Tuning an antibody Fv against a PadR-type transcription regulator

The target is a Paenibacillus transcription regulator containing a PadR N-terminal domain. The site lies on helices toward the C-terminal end of its sequence and mixes charged, amide and aromatic side chains.

Target sequence: MYIDILLLHHLMIKPKHGYEVKKQLERLFADTIRVNNNMLYPSLRKFEQMGAITKEVDSRPGKPSRHMYAITELGKKMFHKLLREFPPEFAAHENEFIVRVSLFDYLQLPEQQAILNARTDYLRSQLEVITQGQSLTEGKPFAISTFQFLIKKLRDELNWIETLNDQLYNYGGGKSIENKG

Starting Fv: VH: DVQLQESGPSLVKPSQTLSLTCSVTGDTSYLYRWSWIRKFPGNRLEYMGYVRLYGGTGYNPSLKSRISITRDTSKNQYYLDLNSVTTEDTATYYCANNGFEYWGQGTLVTVSA VL: DIVLTQSPATLSVTPGNSVSLSCRASQSGNNYVHWYQQKSHESPRLLIKATSTLESGIPSRFSGSGSGTDFTLSINSVETEDFGMYFCQQMHNSLYTFGGGTKLEIK

A model of the two together, with the target as the first chain:
């Protein structure tokens, strides 16, 4: 789940109140990723119960108390596990892919390559299906235009993944948190 | 296995366009970029440019006004056009894939009056 | 304007001895170097990718190292089949640059 990855990542940077995490998640991709309380606070509770984060009451003179969250060593290990897990069903979900790519600095080269390959396989299969379906658009100008746009979108993302592969081949994959020794 | 083969004329006159074809056979399902490289008589290699399978090109700035690299993915063929050639374009021309694991055999092109 | 300078231009060696070939980049960076061998009348062959990763099928007597601007291809116990040209390569701005090459020849 990409939301869980982002939540743990923000707490790895520093301890934060829940509303700070929410605000930062909502701004990260120019509102392309929406987060609400029904998504955020159940995840915070889950991670606290598992021991991945700690919750403390932040009491300030003359102000309401609020919960301060901080990541644990278990939470950091869970972040890495969630980040590298990319089963075939995730390859179909743009946000699961994009969030993981944005955090590639935390992964090793084989893990990065596996994620890129899985998304590539999915996109190529979708491109084949859409291309075969173009004959169904004959005589329908809006259907023709829509299919042409979908094909362009798939090809553009495949081209972008090719540039990421070039980055890995020529500049390497960056550092994972487990290798910051 | 993947095999690449360059084809085209072995002799081109100055000021003409040099046109070469790279024909690719085998399992290309993981290949996404095709490059042209040439070797001059002094054993110097020059990277000329590339075309990506799904579009996009890049050209060596020294050649940018004269070079065009195109593709026909239905034929698995990738084309080099080099305009306004001079005797300095005499070289052996190679095509290669994205990781340079596969190269064609090379084709010598002589530019001479 | 990136230049890869290989030295020496020619290296004479008796089979059985070990050698090191140098590649120096004109700009420092995190760029890997890739190494190729080209024998007479043959196409270039990838030896080492990503500075130090041996390509499948390449003998273990070949190794690569380096970082920043200084990179080295090492051949432990040169064999007669190793004579030929050696090139280094880097990517800059989505385009590749090759070094000028080192000719490895029998002493």
């Amino acid at each position: 789940m990409y939301i869980d990855i982002l939540l743990l990542h923000h707490l790895m940077i520093k301890p934060k109140h829940g509303y700070e995490v929410k605000k930062q998640l909502e701004r990260l991709f120019a509102d392309t990723i929406r987060v609400n309380n029904n998504m955020l606070y159940p995840s915070l509770r889950k991670f606290e119960q598992m021991g991945a984060i700690t919750k403390e009451v932040d009491s300030r003179p003359g102000k309401p108390s609020r919960h301060m969250y901080a990541i644990t060593e278990l939470g950091k290990k869970m972040f890495h596990k969630l980040l590298r897990e990319f089963p075939p069903e995730f390859a179909a979900h743009e946000n699961e892919f994009i969030v993981r790519v944005s955090l590639f600095d935390y992964l090793q080269l084989p893990e990065q390559q596996a994620i890129l390959n899985a998304r590539t396989d999915y996109l190529r299969s979708q491109l084949e299906v859409i291309t075969q379906g173009q004959s169904l658009t004959e005589g329908k100008p809006f259907a023709i235009s829509t299919f042409q746009f979908l094909i362009k979108k798939l090809r553009d993302e495949l081209n972008w993944i090719e540039t990421l592969n070039d980055q890995l081949y020529n500049y390497g994959g960056g550092k994972s948190i487990e290798n910051k020794g | 296995d993947v095999q690449l083969q360059e084809s085209g004329p072995s002799l081109v006159k100055p000021s003409q366009t040099l046109s070469l074809t790279c024909s690719v056979t085998g399992d290309t399902s993981y290949l996404y970029r095709w490059s042209w490289i040439r070797k001059f008589p002094g054993n110097r290699l020059e990277y000329m440019g590339y075309v990506r399978l799904y579009g996009g090109t890049g050209y060596n700035p020294s050649l940018k006004s004269r070079i065009s690299i195109t593709r026909d993915t239905s034929k698995n063929q990738y084309y080099l056009d080099l305009n306004s050639v001079t005797t300095e374009d005499t070289a052996t021309y190679y095509c290669a894939n994205n990781g340079f694991e596969y190269w064609g055999q090379g084709t010598l092109v002589t530019v001479s009056a | 304007d990136i230049v890869l300078t290989q030295s020496p231009a020619t290296l004479s060696v008796t089979p059985g001895n070990s050698v090191s070939l140098s590649c120096r980049a004109s700009q420092s960076g995190n760029n890997y170097v890739h190494w190729y061998q080209q024998k007479s009348h043959e196409s270039p062959r990838l030896l080492i990718k990503a500075t130090s990763t041996l390509e499948s099928g390449i003998p273990s007597r070949f190794s690569g190292s380096g970082s920043g601007t200084d990179f080295t291809l090492s051949i432990n116990s040169v064999e007669t089949e190793d004579f030929g040209m050696y090139f280094c390569q880097q990517m800059h701005n989505s385009l590749y640059t090759f070094g000028g090459g080192t000719k490895l020849e029998i002493k």

All structures and changes in binding here were predicted, not measured. Numbering runs sequentially along each chain. Each step was compared with the parent sequence, meaning the best design up to that point.

For binding to the target, step 1, heavy-chain Y32->R + light-chain H34->I, was predicted to be harmful. The tyrosine had packed against target E162 and N165 and hydrogen-bonded to D166, while the histidine lay against target Y169 and bonded to N170. The variant could not be placed reliably, but isoleucine cannot make that side-chain bond, and arginine may replace a ring poorly even beside acids.

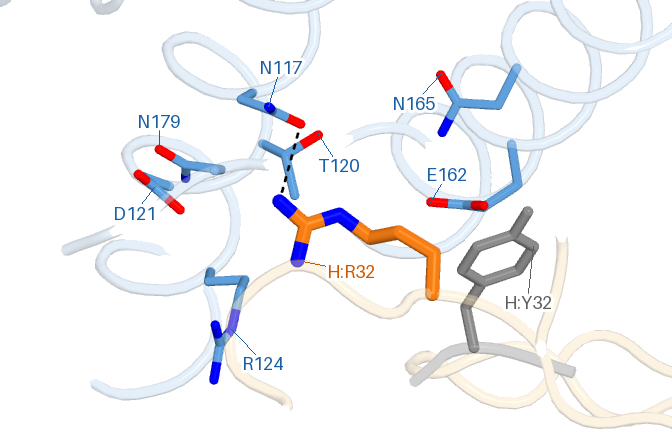
Heavy-chain Y32->R is shown with target R124, E162 and N165, with the old side chain gray, the new one orange and target residues blue. In every panel, a dashed line is a polar contact in that particular model; the discussion ignores those that don't recur across predictions.

In step 2, introducing heavy-chain S29->F + Y32->E + R52->H lowered the predicted affinity. In the parent sequence, heavy-chain S29 bonded through its backbone to target R124, and heavy-chain R52 formed salt bridges with target E162 and D166. No dependable model emerged. Giving up that positive charge while putting glutamate beside the same acids may have been costly.

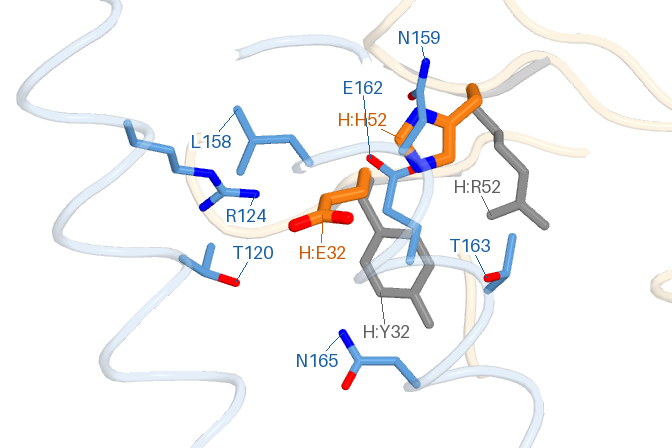
Heavy-chain R52->H + Y32->E are overlaid on the parent's pose near target E162, T163 and N165.

When light-chain Y32->I + M91->R went into the binder in step 3, predicted affinity fell. The tyrosine had covered target N170, Y171 and G172, with a backbone bond to N170. The methionine had packed against target D166 and N170 and made a backbone bond to Y171. The new arrangement was uncertain, though a smaller side chain and an added charge could both disturb such packing.

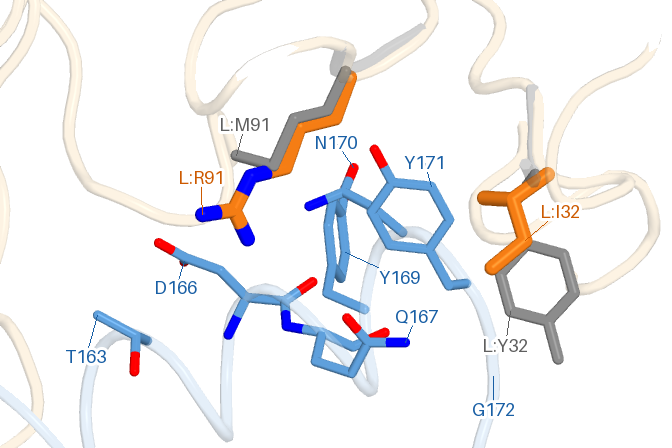
Light-chain Y32->I + M91->R are overlaid on the parent's pose near target D166, N170 and Y171.

Binding-wise, the step 4 variant, heavy-chain L53->D + light-chain N30->S, was predicted to be impaired. The leucine had only grazed target E162, and the asparagine had only brushed target N170 and Y171. Aspartate might repel E162, but such light contacts and an unresolved binding mode explain little.

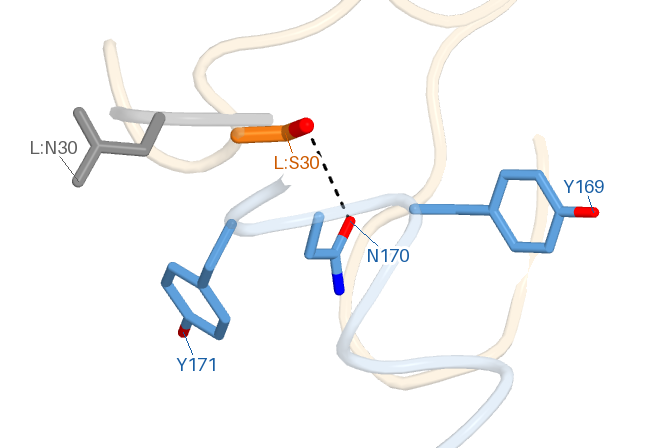
Light-chain N30->S is shown with target Y169, N170 and Y171.

Step 5, light-chain Y32->W + H34->Q, was computed to harm binding. These substitutions kept an aromatic ring and a hydrogen-bonding group facing target Y169 through G172, yet gave no trustworthy complex. Shape may matter here as much as chemical class, although either substitution could have been responsible.

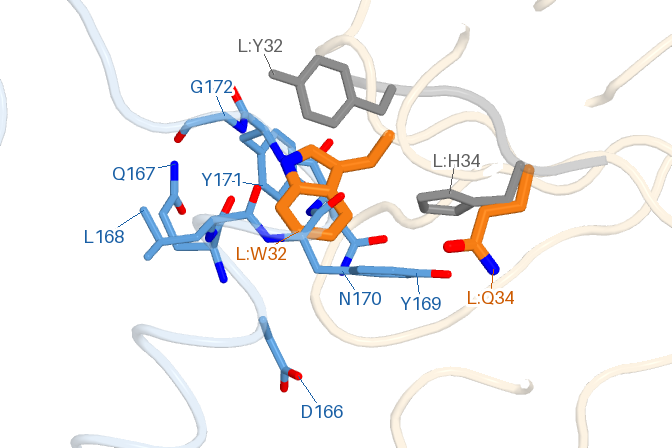
Light-chain Y32->W + H34->Q are overlaid on the parent's pose beside target Y169 through G172.

Introducing heavy-chain Y32->M + R52->N + G55->D in step 6 reduced the modelled affinity, and the variant's position remained unclear. It removed the ring and the positive charge facing target E162 and D166, and added an acid where glycine had just reached target N159. The starting design was still the parent sequence.

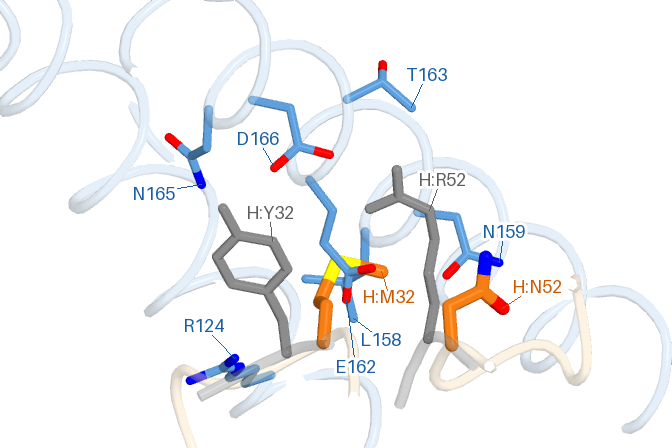
Heavy-chain Y32->M + R52->N are overlaid on the parent's pose near target E162, N165 and D166.

With heavy-chain L31->D + light-chain M91->F in step 7, predicted affinity rose, and both were carried forward. The aspartate, like the leucine, only skimmed target R124. Phenylalanine kept the packing against target D166 and N170 and traded the backbone bond to Y171 for packing against it. Heavy-chain Y54 also settled against target N159 and E162, moving its backbone bond from the former to the latter. Broader aromatic contact plausibly helped, but neither substitution was tested alone.

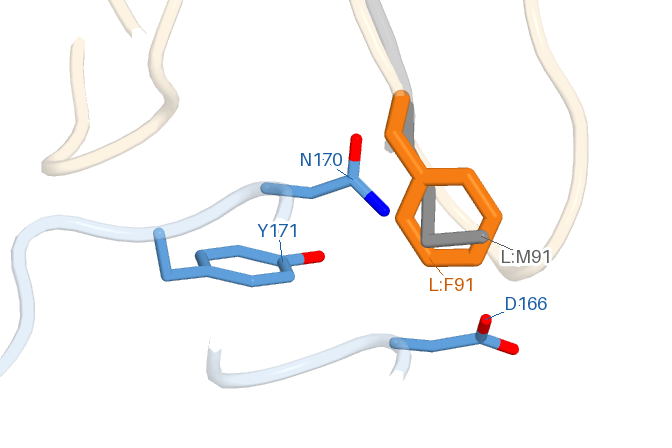
Light-chain M91->F is shown with target D166, N170 and Y171.

Binding-wise, heavy-chain Y30->R + light-chain N30->P in step 8 gave a predicted improvement and became the parent sequence. Arginine kept the tyrosine's packing against target N117 and added a salt bridge to D121, though it sat near the like-charged R124. Proline preserved the backbone bond to target G172 that asparagine had by then. Heavy-chain Y32 also gained a bond to the backbone of target D166. The salt bridge is a reasonable explanation, but the gain belongs to the pair.

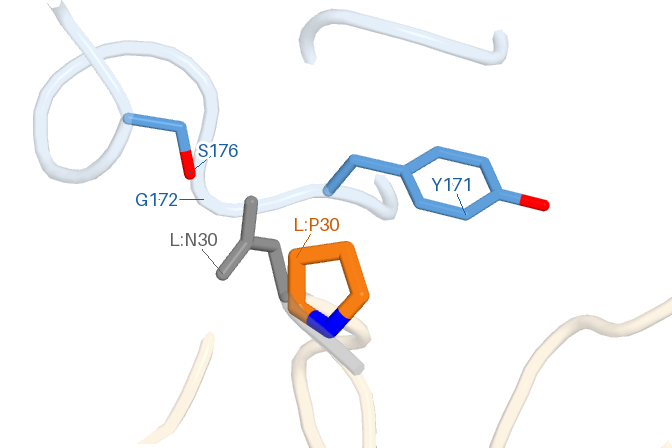
Light-chain N30->P is shown with target Y171, G172 and S176.

For target binding, step 9, heavy-chain R52->Y + F100->L + light-chain P30->N, was predicted to be very harmful. The arginine had packed against target E162 and paired with D166, the proline had bonded to target G172, and the phenylalanine had no consistent target contact. Without a reliable structure, the loss could not be traced to any one of them.

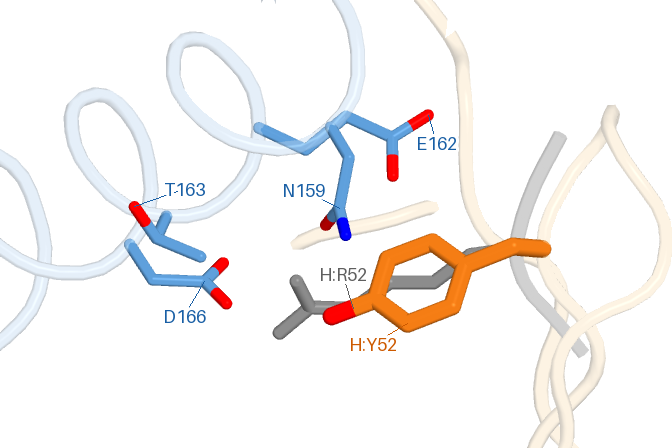
Heavy-chain R52->Y is overlaid on the parent's pose near target E162, T163 and D166.

In step 10, introducing heavy-chain R52->Y + light-chain G29->T + P30->N sharply lowered predicted affinity. The tyrosine lay against target E162, T163 and D166, with a hydrogen bond to D166 replacing the salt bridge. The asparagine lost the bond to target G172 and only grazed Y171, while light-chain position 29 stayed out of steady contact. The Fv shifted, heavy-chain Y54 came off target R155 and N159, and heavy-chain G55 lost its backbone bond to target E162. Those losses may have outweighed the new packing.

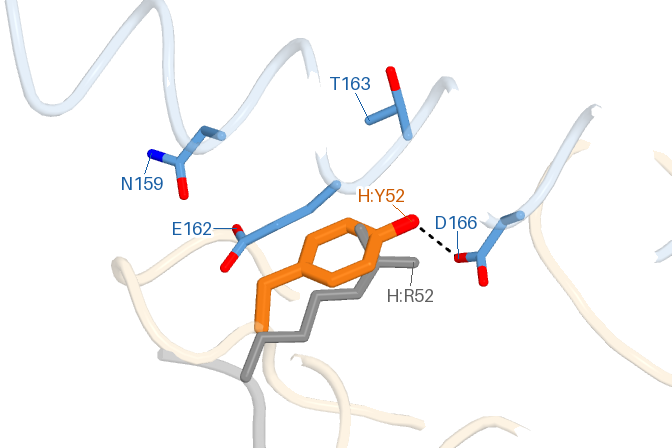
Heavy-chain R52->Y is shown with target N159, E162, T163 and D166.

When just heavy-chain R52->Y + light-chain P30->N went in at step 11, predicted affinity fell steeply and no convincing complex formed. This pair, which changed the residues facing target D166 and G172, was therefore enough for a large loss in this parent sequence.

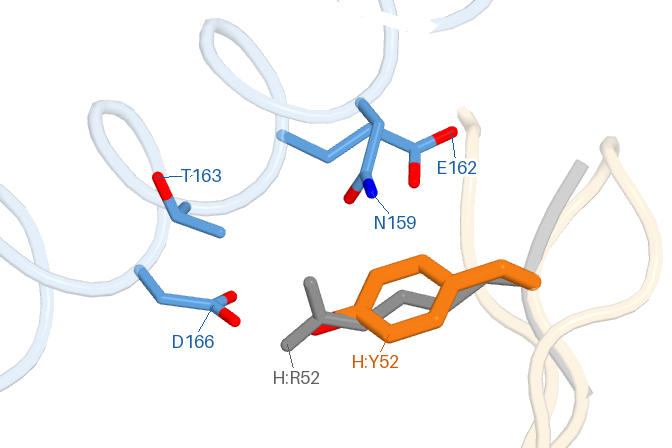
Heavy-chain R52->Y is laid onto the parent's pose beside target N159, E162, T163 and D166.

Binding-wise, the light-chain P30->N + S94->N variant of step 12 was modelled as impaired. Position 30 exchanged its bond to target G172 for glancing contact with N170 and Y171, and position 94 made no lasting contact either way. Heavy-chain R52 gained a salt bridge to target E162, and heavy-chain Y54 packed against and bonded to target R124. However, that tyrosine lost its packing on target N159 and its backbone bond to E162, and heavy-chain Y32 lost its bond to the target D166 backbone. The trade apparently cost more than it returned.

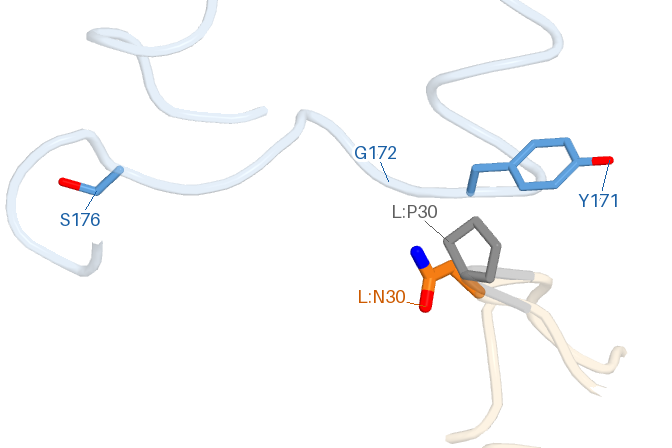
Light-chain P30->N is shown with target Y171, G172 and S176.

Step 13, heavy-chain R52->Y + G56->S + light-chain P30->N, was predicted to harm binding greatly. The glycine had not been in steady contact with the target, and the variant's placement was uncertain. Adding serine did not rescue the pair from step 11.

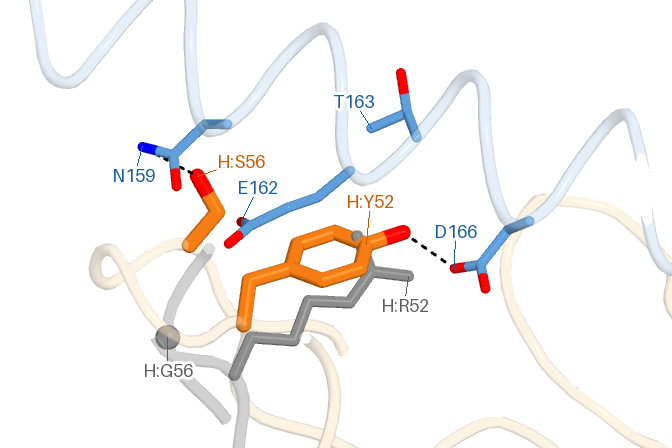
Heavy-chain R52->Y + G56->S are shown with target E162, T163 and D166.

Introducing heavy-chain R52->Y + T57->E + light-chain P30->N in step 14 raised the predicted affinity, and all three were kept. The tyrosine again packed along target E162, T163 and D166 and hydrogen-bonded to D166, while the asparagine only brushed target N170 and Y171. Heavy-chain Y54 gained a bond to target R124, and light-chain N31 gained one to target Y171. Heavy-chain T57->E was the only difference from step 11, so it accounted for the reversal in this background. Neither threonine nor glutamate there held a target contact, so the contacts do not explain why. An indirect effect on the CDR-H2 loop is possible.

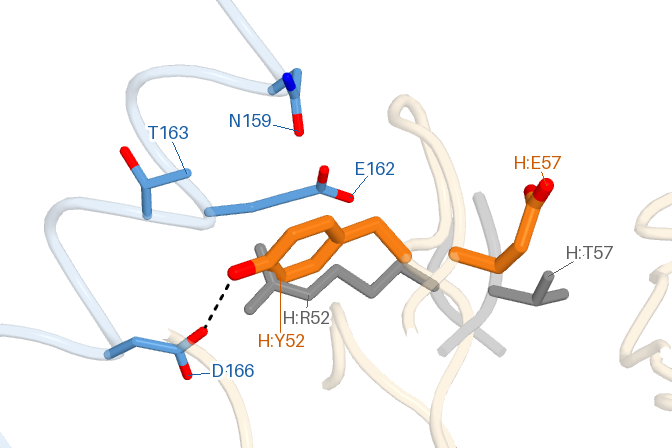
Heavy-chain R52->Y + T57->E are shown with target N159, E162, T163 and D166.

The step 14 design was the best overall, with a confidently modelled interface and far better predicted binding than the start. It carried heavy-chain Y30->R + L31->D + R52->Y + T57->E and light-chain M91->F.

Final Fv: VH: DVQLQESGPSLVKPSQTLSLTCSVTGDTSRDYRWSWIRKFPGNRLEYMGYVYLYGGEGYNPSLKSRISITRDTSKNQYYLDLNSVTTEDTATYYCANNGFEYWGQGTLVTVSA VL: DIVLTQSPATLSVTPGNSVSLSCRASQSGNNYVHWYQQKSHESPRLLIKATSTLESGIPSRFSGSGSGTDFTLSINSVETEDFGMYFCQQFHNSLYTFGGGTKLEIK

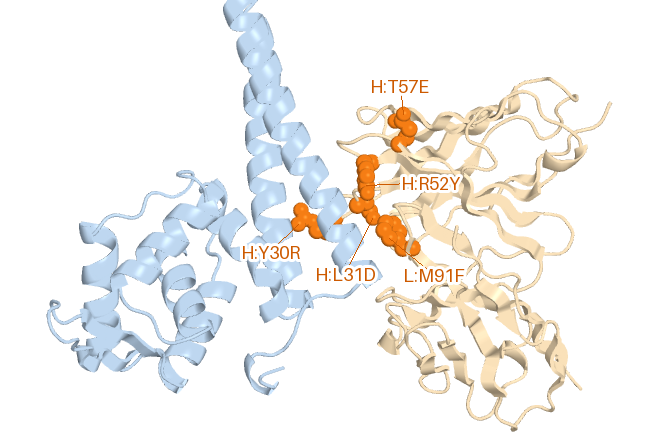
The final complex shows the target in pale blue, the binder in pale orange and side chains that differ from the start as orange spheres.

Around target E162 and D166, the predictions favored rings that can also hydrogen-bond, at heavy-chain Y32 and Y52, alongside a salt bridge from heavy-chain R33 to D166. Heavy-chain Y54 covered target R124, L127 and L158, while the backbone of heavy-chain residues 53 to 55 bonded to target E162. Arginine at heavy-chain 30 suited target N117 and D121. Against target Y169 through G172, the favored arrangement was aromatic packing from light-chain Y32 and F91, with hydrogen bonds from light-chain N31, H34 and Y96.

The predictions argued against replacing heavy-chain Y32 or light-chain Y32 and H34, although these were only changed in combinations. They also argued against heavy-chain R52->Y + light-chain P30->N without heavy-chain E57, a residue that mattered despite having no steady contact with the target.